Designing a minibinder for a YdeI/OmpD-associated protein

How can one small protein cover exposed nonpolar side chains while accommodating the arginines and lysines around them? That is the problem at this site on a bacteriocin-protection, YdeI or OmpD-associated protein, where the binding surface spans strands, loops and helices.

The target sequence, possibly one domain of the protein, is: MTELGLHTVLWGSGPAAAIVLSDEQVESLGAGKAFPVSVTIGGRTARLRVARMGGKNLIGFSKAVRAELGVEIDQEVDAVIAVDTAERTVEEPPALAEALDADPALRGAFDALSYTARKEHARTVAEAKQEATRERRLARIIESLRG

The starting minibinder, 89 residues long, is: DETIYSDKVKAKVLEKKKDSVIVELTSGDYTITVELDKDPYESKNSYAGFFFIPVDGEYYWVNGLFDIDENGKVVFELDAEKLDKKDLQ

In silico complex, binder last:
Amino acid sequence: MTELGLHTVLWGSGPAAAIVLSDEQVESLGAGKAFPVSVTIGGRTARLRVARMGGKNLIGFSKAVRAELGVEIDQEVDAVIAVDTAERTVEEPPALAEALDADPALRGAFDALSYTARKEHARTVAEAKQEATRERRLARIIESLRG
Amino acid sequence: DETIYSDKVKAKVLEKKKDSVIVELTSGDYTITVELDKDPYESKNSYAGFFFIPVDGEYYWVNGLFDIDENGKVVFELDAEKLDKKDLQ
Repeated sequence: MTELGLHTVLWGSGPAAAIVLSDEQVESLGAGKAFPVSVTIGGRTARLRVARMGGKNLIGFSKAVRAELGVEIDQEVDAVIAVDTAERTVEEPPALAEALDADPALRGAFDALSYTARKEHARTVAEAKQEATRERRLARIIESLRG
Repeated sequence: DETIYSDKVKAKVLEKKKDSVIVELTSGDYTITVELDKDPYESKNSYAGFFFIPVDGEYYWVNGLFDIDENGKVVFELDAEKLDKKDLQ
């Protein structure tokens, strides 16, 4: 497991807040140019992402994340950054989980989707207020997985 | 923190490179172009980047995660933080 420890200032531009990383620092993590990370500051850890904005390497901190970690823009921080290889999990609504668990081919196809695609499917099922709507959405998901 | 979906922002792949993709994002009358880097830890089709984009008269700082399939179909989730007037200098 590769880690990067650094002392830096939490960069800010309006509501945008980030740890800025040099190309060398990103390369030291060995995971490419965009990848998930665990960031630990003051004994608290958040799961974030290294990604670029206009050629700059950033780990972005939403307002909620800053509150969770107890940090503010322009604050000096000591951060430990580690590549987070754990698969991001999606909370599956019962109807979706039941359908996928009943058919190994569907389960395999769903699990092979990106986190973003899996989360979107789960969201559409979870948001259905009526059973008929939920069943229709679930059927569309299943059809898409078979095609 | 907000999530912006495809009903508010349209995405069009302009160019697919070895380790990144160039995407045109359209929000109402506004169009921006962003380069998104491949994120293989999510999936072979995943790309990520940060950017600013206006939506419905508001301005957002976005942590974008995109799934772009072999046919160029784009699915995304934009974790966005809205700027208010105090945050503009």

All structures and outcomes here are computed, with no affinity measurements behind them. Each trial makes replacements in the binder and is compared with the current lead, the best design so far.

Does Asp37→Tyr/Phe51→Trp sacrifice predicted binding strength? Yes, the prediction weakens. Asp37, on a binder strand, forms a salt bridge with the target's Arg52. Tyrosine lies against the target's Lys33 and Arg52 but has no charge to offer, while position 51 only grazes the target's Met53 with either ring. The lost bridge is a plausible cause, though the replacements are not tested separately.

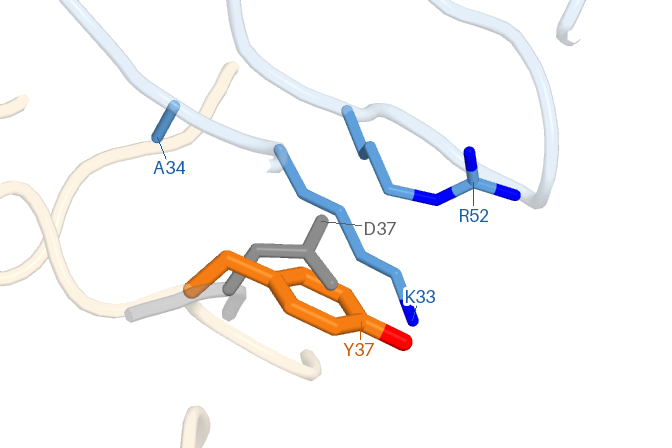
Asp37→Tyr near the target's Lys33, Ala34 and Arg52, with the old side chain gray, the new one orange and target residues blue. These views use one predicted model apiece and draw its polar contacts as dashes; the discussion ignores those that don't recur across predictions.

Does Glu42→Lys damage modelled binding to the target? It does, severely, and no reliable pose emerges. Glu42 sits in a binder loop, at the edge of contact with the target's Arg49, Arg88 and Tyr115. Reversing its charge beside these arginines probably introduces repulsion.

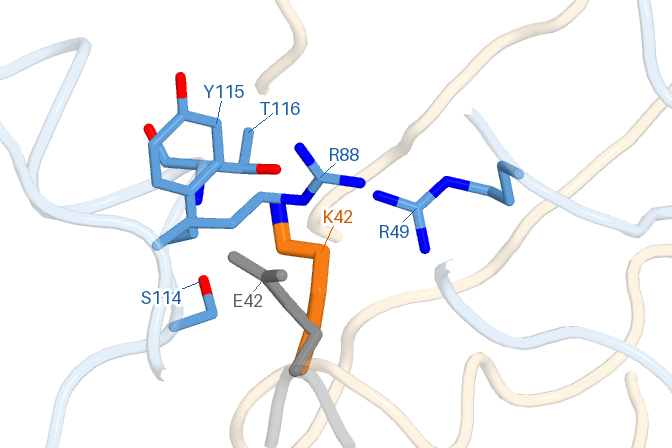
Glu42→Lys overlaid on the earlier pose, near the target's Arg49, Arg88 and Tyr115.

Is predicted binding up, down or flat after Glu42→Gln/Leu65→Phe? Down. Glutamine remains loosely placed near the target's Arg49, now without a complementary charge. At strand position 65, phenylalanine rests on that arginine as leucine does, and the binder's Asp67 loses contact with the target's Ser114. Either the missing charge or the larger ring could be responsible.

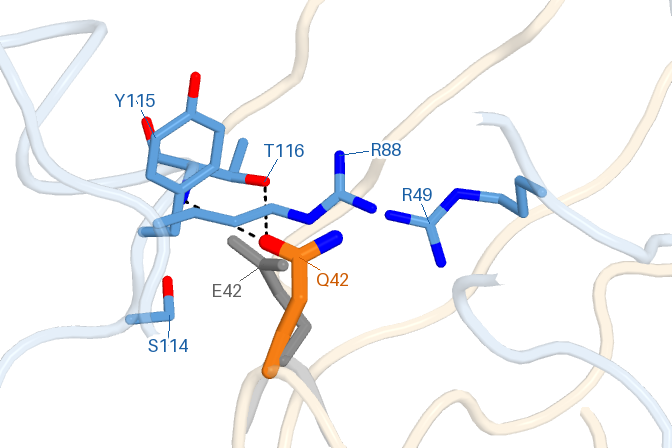
Glu42→Gln beside the target's Arg49, Ser114, Tyr115 and Thr116.

Is the Asp39→Pro variant predicted to outperform the current lead? No, it falls far behind, with no dependable binding arrangement. Asp39, in the same loop as Glu42, touches the target's Ala34 and pairs with its Arg49. Proline removes the charge and restricts the backbone, and either effect might unsettle the loop.

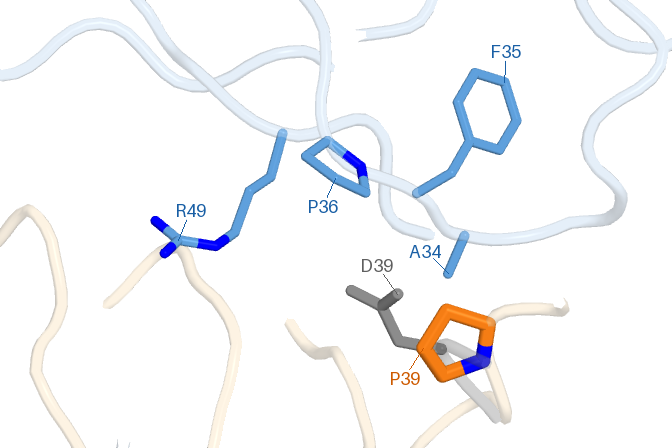
Asp39→Pro with the target's Ala34, Phe35, Pro36 and Arg49.

If you tried Tyr41→Thr/Phe50→Ile, what predicted outcome would you anticipate? The result is an improvement, and this becomes the current lead. In the loop, Tyr41 covers the target's Ala31, Phe35, Pro36 and Thr85, whereas threonine hardly reaches the surface. On the strand, Ile50 gives up the target's Gly60 but keeps its Ala51, Met53 and Leu58, along with the backbone hydrogen bond to Arg52.

Elsewhere, the binder's Leu65 and Asp67 gain contact with the target's Tyr115 and Thr116, respectively, and Glu42 now forms a salt bridge with the target's Arg49. Smaller side chains may let the binder settle differently, but neither replacement can take the credit alone.

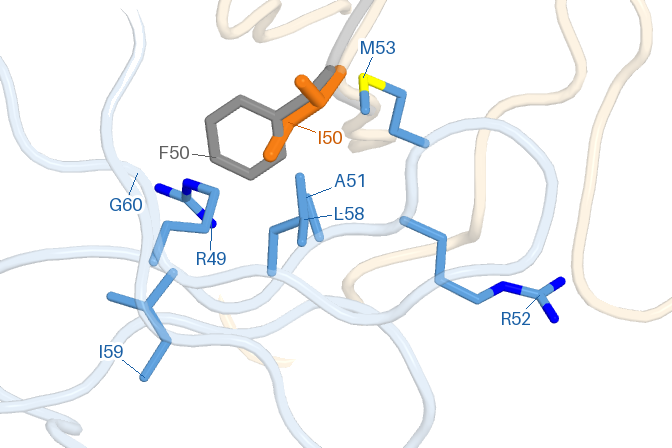
Phe50→Ile among the target's Ala51, Arg52, Met53, Leu58 and Gly60.

Does Glu42→Ser/Gly49→Arg give up predicted strength? Yes, a great deal, and the pose becomes uncertain. Serine cannot keep Glu42's salt bridge. The binder's Gly49, a strand residue skimming the target's Ala51 and Arg52, becomes bulky and positive. Crowding and repulsion there may add to the loss of the acid.

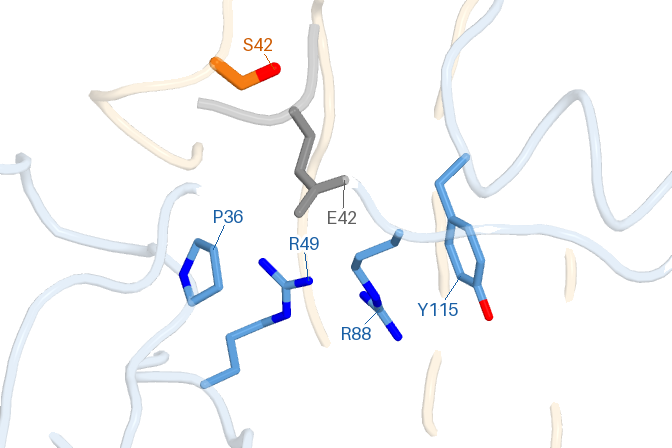
Glu42→Ser overlaid on the earlier pose, near the target's Pro36, Arg49, Arg88 and Tyr115.

Does Leu65→Ile/Asp67→Ser harm binding in the model? It does; binding suffers. Along this binder strand, isoleucine keeps the target's Arg49 but loses Tyr115. Serine preserves the hydrogen bond to the target's Ser114 and the contact with Thr116, but misses Ala117. Glu42's salt bridge also disappears. Thinner coverage of the target helix may explain the decline.

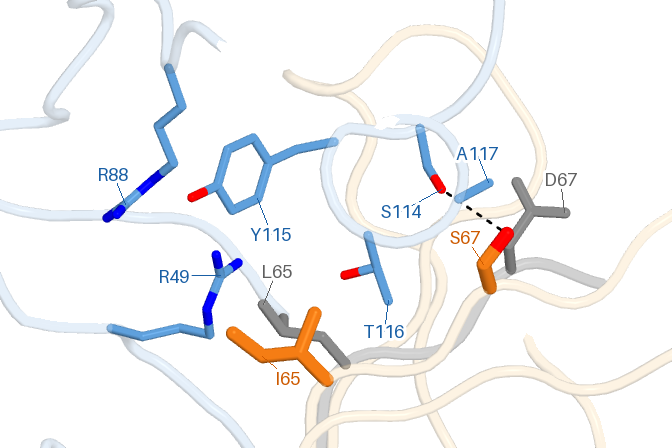
Leu65→Ile/Asp67→Ser facing the target's Arg49, Ser114, Tyr115, Thr116 and Ala117.

Up, down or flat: where does Asp39→Glu leave predicted binding? Flat, so the current lead stays. The longer acid still touches the target's Ala34 and pairs with its Arg49. The binder's Glu42 loses its own bridge to that arginine at no evident cost, suggesting that this pairing is dispensable.

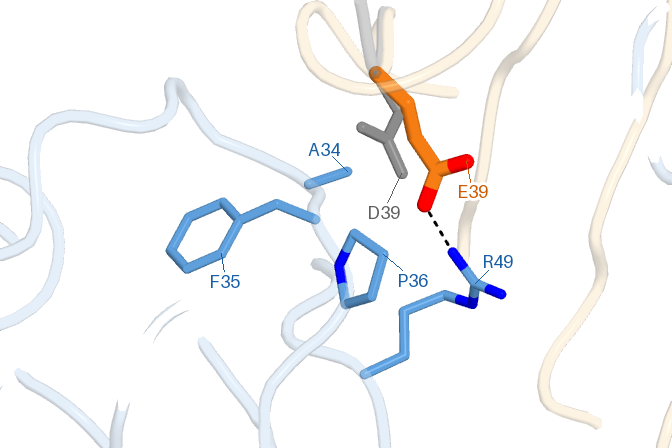
Asp39→Glu beside the target's Ala34, Pro36 and Arg49.

Does the Ser43→Lys variant outperform the current lead in predicted binding? Yes, and it is carried forward. Ser43, in the binder loop, rests against the target's Ser114. Lysine reaches farther, forming a salt bridge with the target's Glu87, hydrogen bonding to the backbone of Asp111 and lying against Ala112. These gains appear to outweigh the nearby positive charge of the target's Arg118 and the loss of Glu42's bridge.

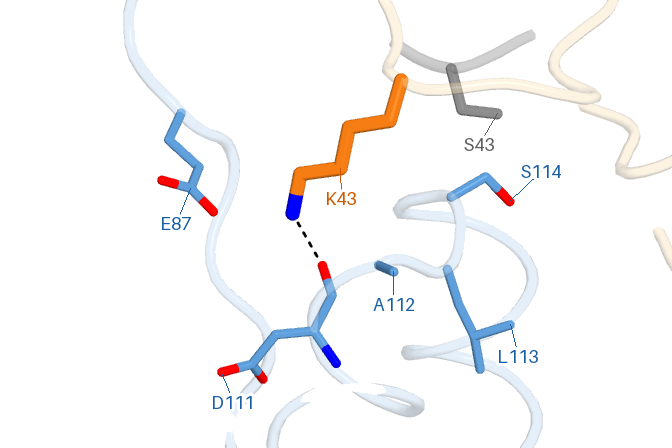
Ser43→Lys with the target's Glu87, Asp111, Ala112 and Ser114.

What would you expect the prediction to show for Glu81→Val? An improvement, which makes this the current lead. Glu81, on a binder strand, touches the target's Ser62 and hydrogen bonds to the backbone of Lys63. Valine instead meets the target's Pro15, a nonpolar ring suited to a small hydrocarbon side chain. The binder's Asp1 also moves against the target's Ser62 and Lys63, so part of the benefit may be indirect.

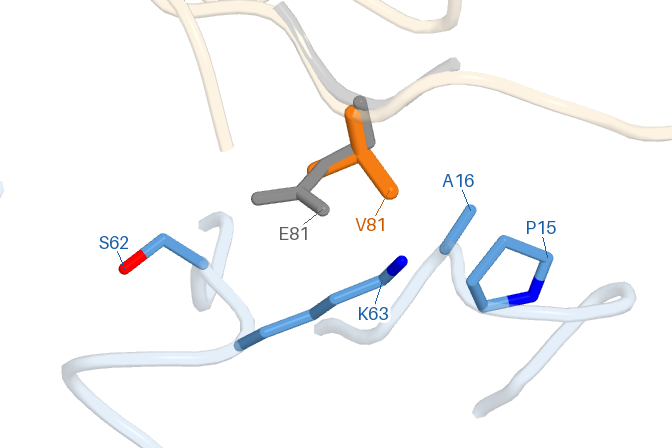
Glu81→Val near the target's Pro15, Ser62 and Lys63.

Does Val81→Trp sacrifice computed binding strength? Yes, strength is lost. The large ring lies against the target's Phe61 and Ser62 and abandons Pro15. Both glutamate and tryptophan miss that proline and trail valine, which suggests that a compact fit against it matters more than size.

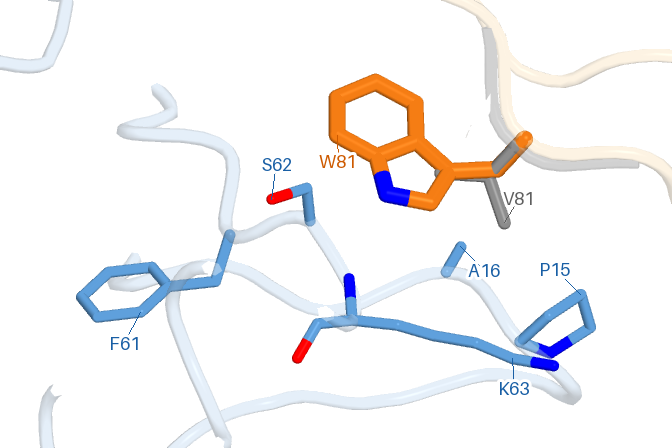
Val81→Trp near the target's Pro15, Phe61 and Ser62.

Does Trp61→Phe damage predicted binding? It doesn't; binding is stable, and tryptophan stays. From its binder strand, Trp61 spreads across the target's Trp11, Ala16, Ala17, Ala18, Met53 and Gly60. Phenylalanine covers less, but retains Trp11 and Ala16 and picks up Leu58. A smaller aromatic ring seems sufficient for this nonpolar patch.

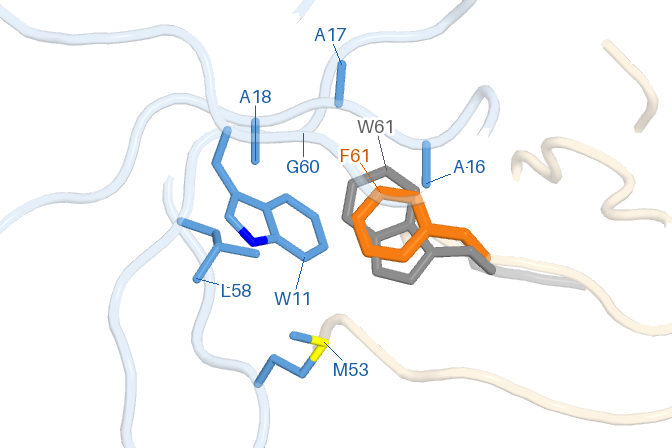
Trp61→Phe over the target's Trp11, Ala16, Met53 and Leu58.

Does modelled binding go up, go down or stay flat after Asp37→Glu? It stays flat, and aspartate is retained. Glutamate preserves the contact with the target's Lys33 and the salt bridge to Arg52, adding some packing against the arginine. The flexible target side chains apparently accommodate either length of acid.

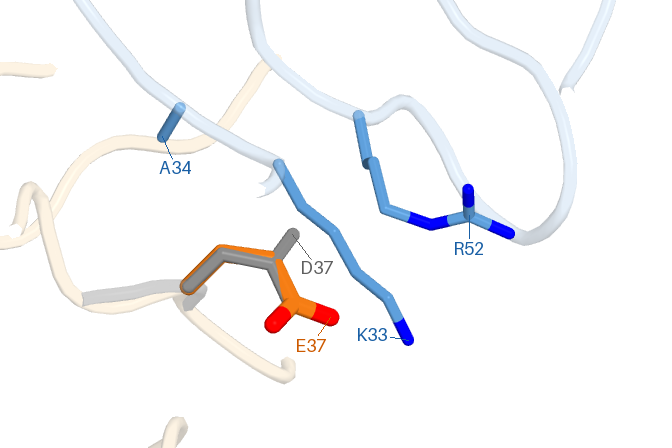
Asp37→Glu beside the target's Lys33, Ala34 and Arg52.

Is the Lys82→Arg variant expected to bind better than the current lead? No, they perform alike, and lysine stays. This strand residue only brushes the target's Pro15 and Lys63, and arginine only brushes Pro15. Keeping the same charge at the margin of the interface probably changes little.

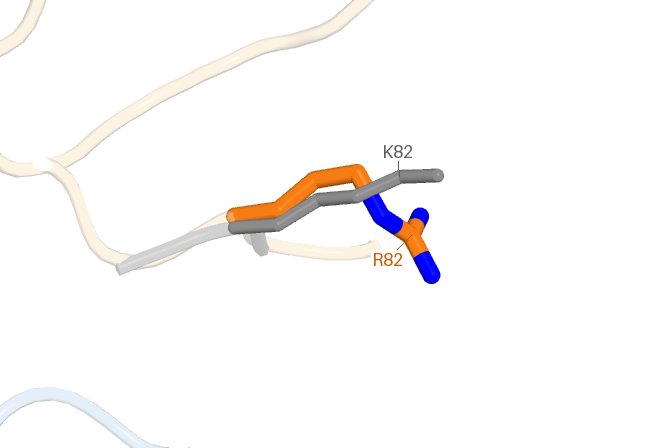
Lys82→Arg, with no target residue close enough to be drawn.

If you tried Glu42→Trp, what would you anticipate for predicted binding? A decline follows. In the current lead, Glu42 touches the target's Ser114 and has no salt bridge. Tryptophan gains the target's Pro36, Arg88 and Tyr115, while the binder's Pro40 loses the target's Ala31. Every variant lacking Glu42 fares worse, so negative charge near the arginines may help even without direct pairing.

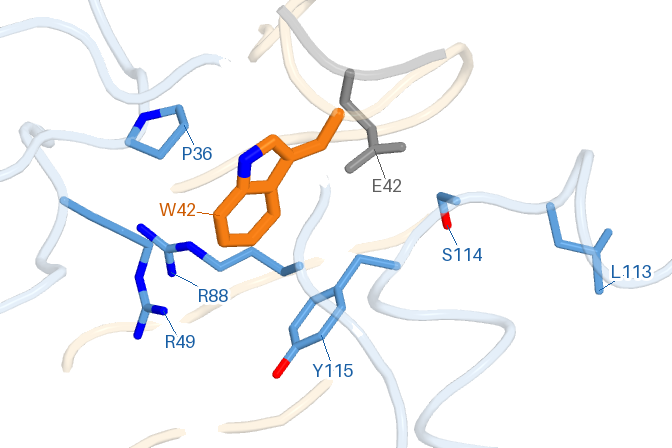
Glu42→Trp among the target's Pro36, Arg49, Arg88 and Tyr115.

Does Leu83→Met cost any predicted strength? No, strength is preserved, though the replacement is not adopted. In this binder loop, methionine keeps leucine's contact with the target's Pro15 and adds Ala16, while the binder's Phe52 loses the target's Met53. Either nonpolar side chain appears adequate beside the proline.

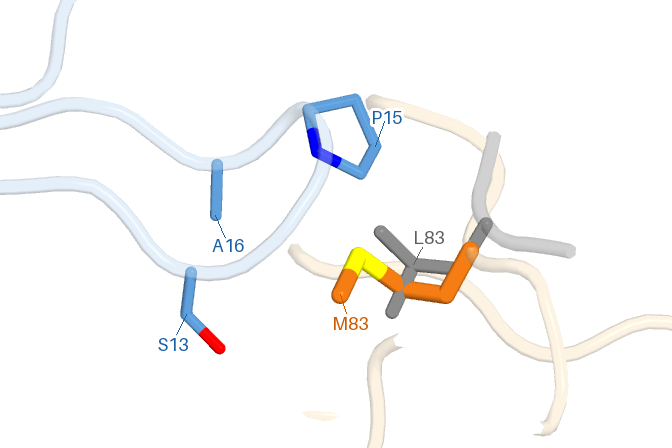
Leu83→Met near the target's Ser13, Pro15 and Ala16.

Does Trp61→Gln impair modelled binding to the target? It does; binding weakens. Of the broad target patch under tryptophan, glutamine touches only Ala16. Since phenylalanine is tolerated, the likely problem is that a smaller, polar side chain leaves nonpolar surface uncovered.

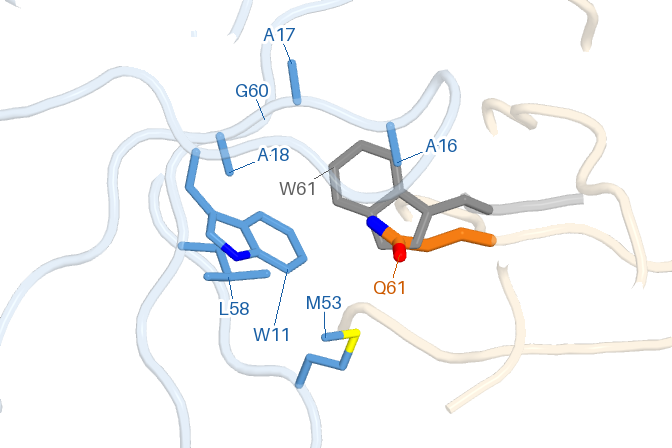
Trp61→Gln facing the target's Trp11, Ala16, Ala18 and Met53.

Is predicted binding up, down or flat with Asp39→Gly? Far down, with no trustworthy pose. In the current lead, Asp39 touches the target's Ala34 but no longer bridges to Arg49, so its contacts alone do not explain so large a loss. Glutamate is tolerated where proline and glycine are not, suggesting a need for negative charge, a suitable loop shape, or both.

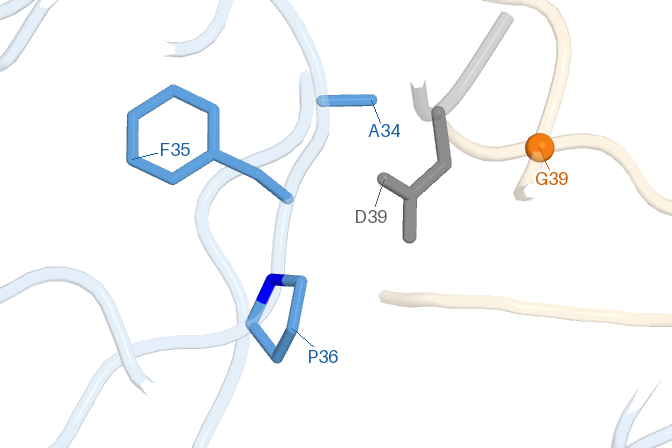
Asp39→Gly overlaid on the earlier pose, near the target's Ala34, Phe35 and Pro36.

The best design overall carries Tyr41→Thr/Ser43→Lys/Phe50→Ile/Glu81→Val. It is predicted to bind far better than the starting design, and its interface is modelled with confidence.

Its sequence is: DETIYSDKVKAKVLEKKKDSVIVELTSGDYTITVELDKDPTEKKNSYAGIFFIPVDGEYYWVNGLFDIDENGKVVFELDAVKLDKKDLQ

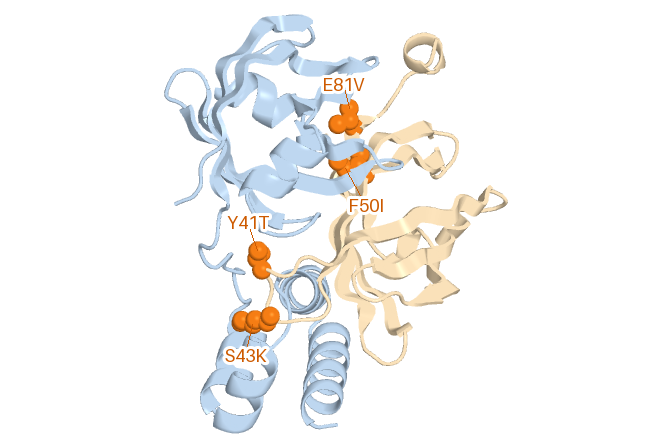
The final complex, with the target pale blue, the binder pale orange and side chains that differ from the start as orange spheres.

The predictions favor a binder that covers this target's nonpolar patches with well-fitted side chains. Position 61 suits an aromatic ring over the target's Trp11 and Ala16. Isoleucine at 50, introduced together with threonine at 41, meets the target's Met53 and Leu58 while its backbone bonds to Arg52. Valine at 81 and leucine or methionine at 83 suit the target's Pro15.

Around these patches, the predictions favor acids at binder positions 37, 39 and 42, near the target's Arg52 and Arg49. Lysine at 43 reaches the backbone of the target's Asp111, although its bridge to Glu87 does not persist in the final model. The binder's Leu65 and Asp67, altered only in paired replacements, are worth keeping against the target's Tyr115 and its neighbors. The predictions argue against lysine or tryptophan at 42, proline or glycine at 39, glutamine at 61 and tryptophan at 81.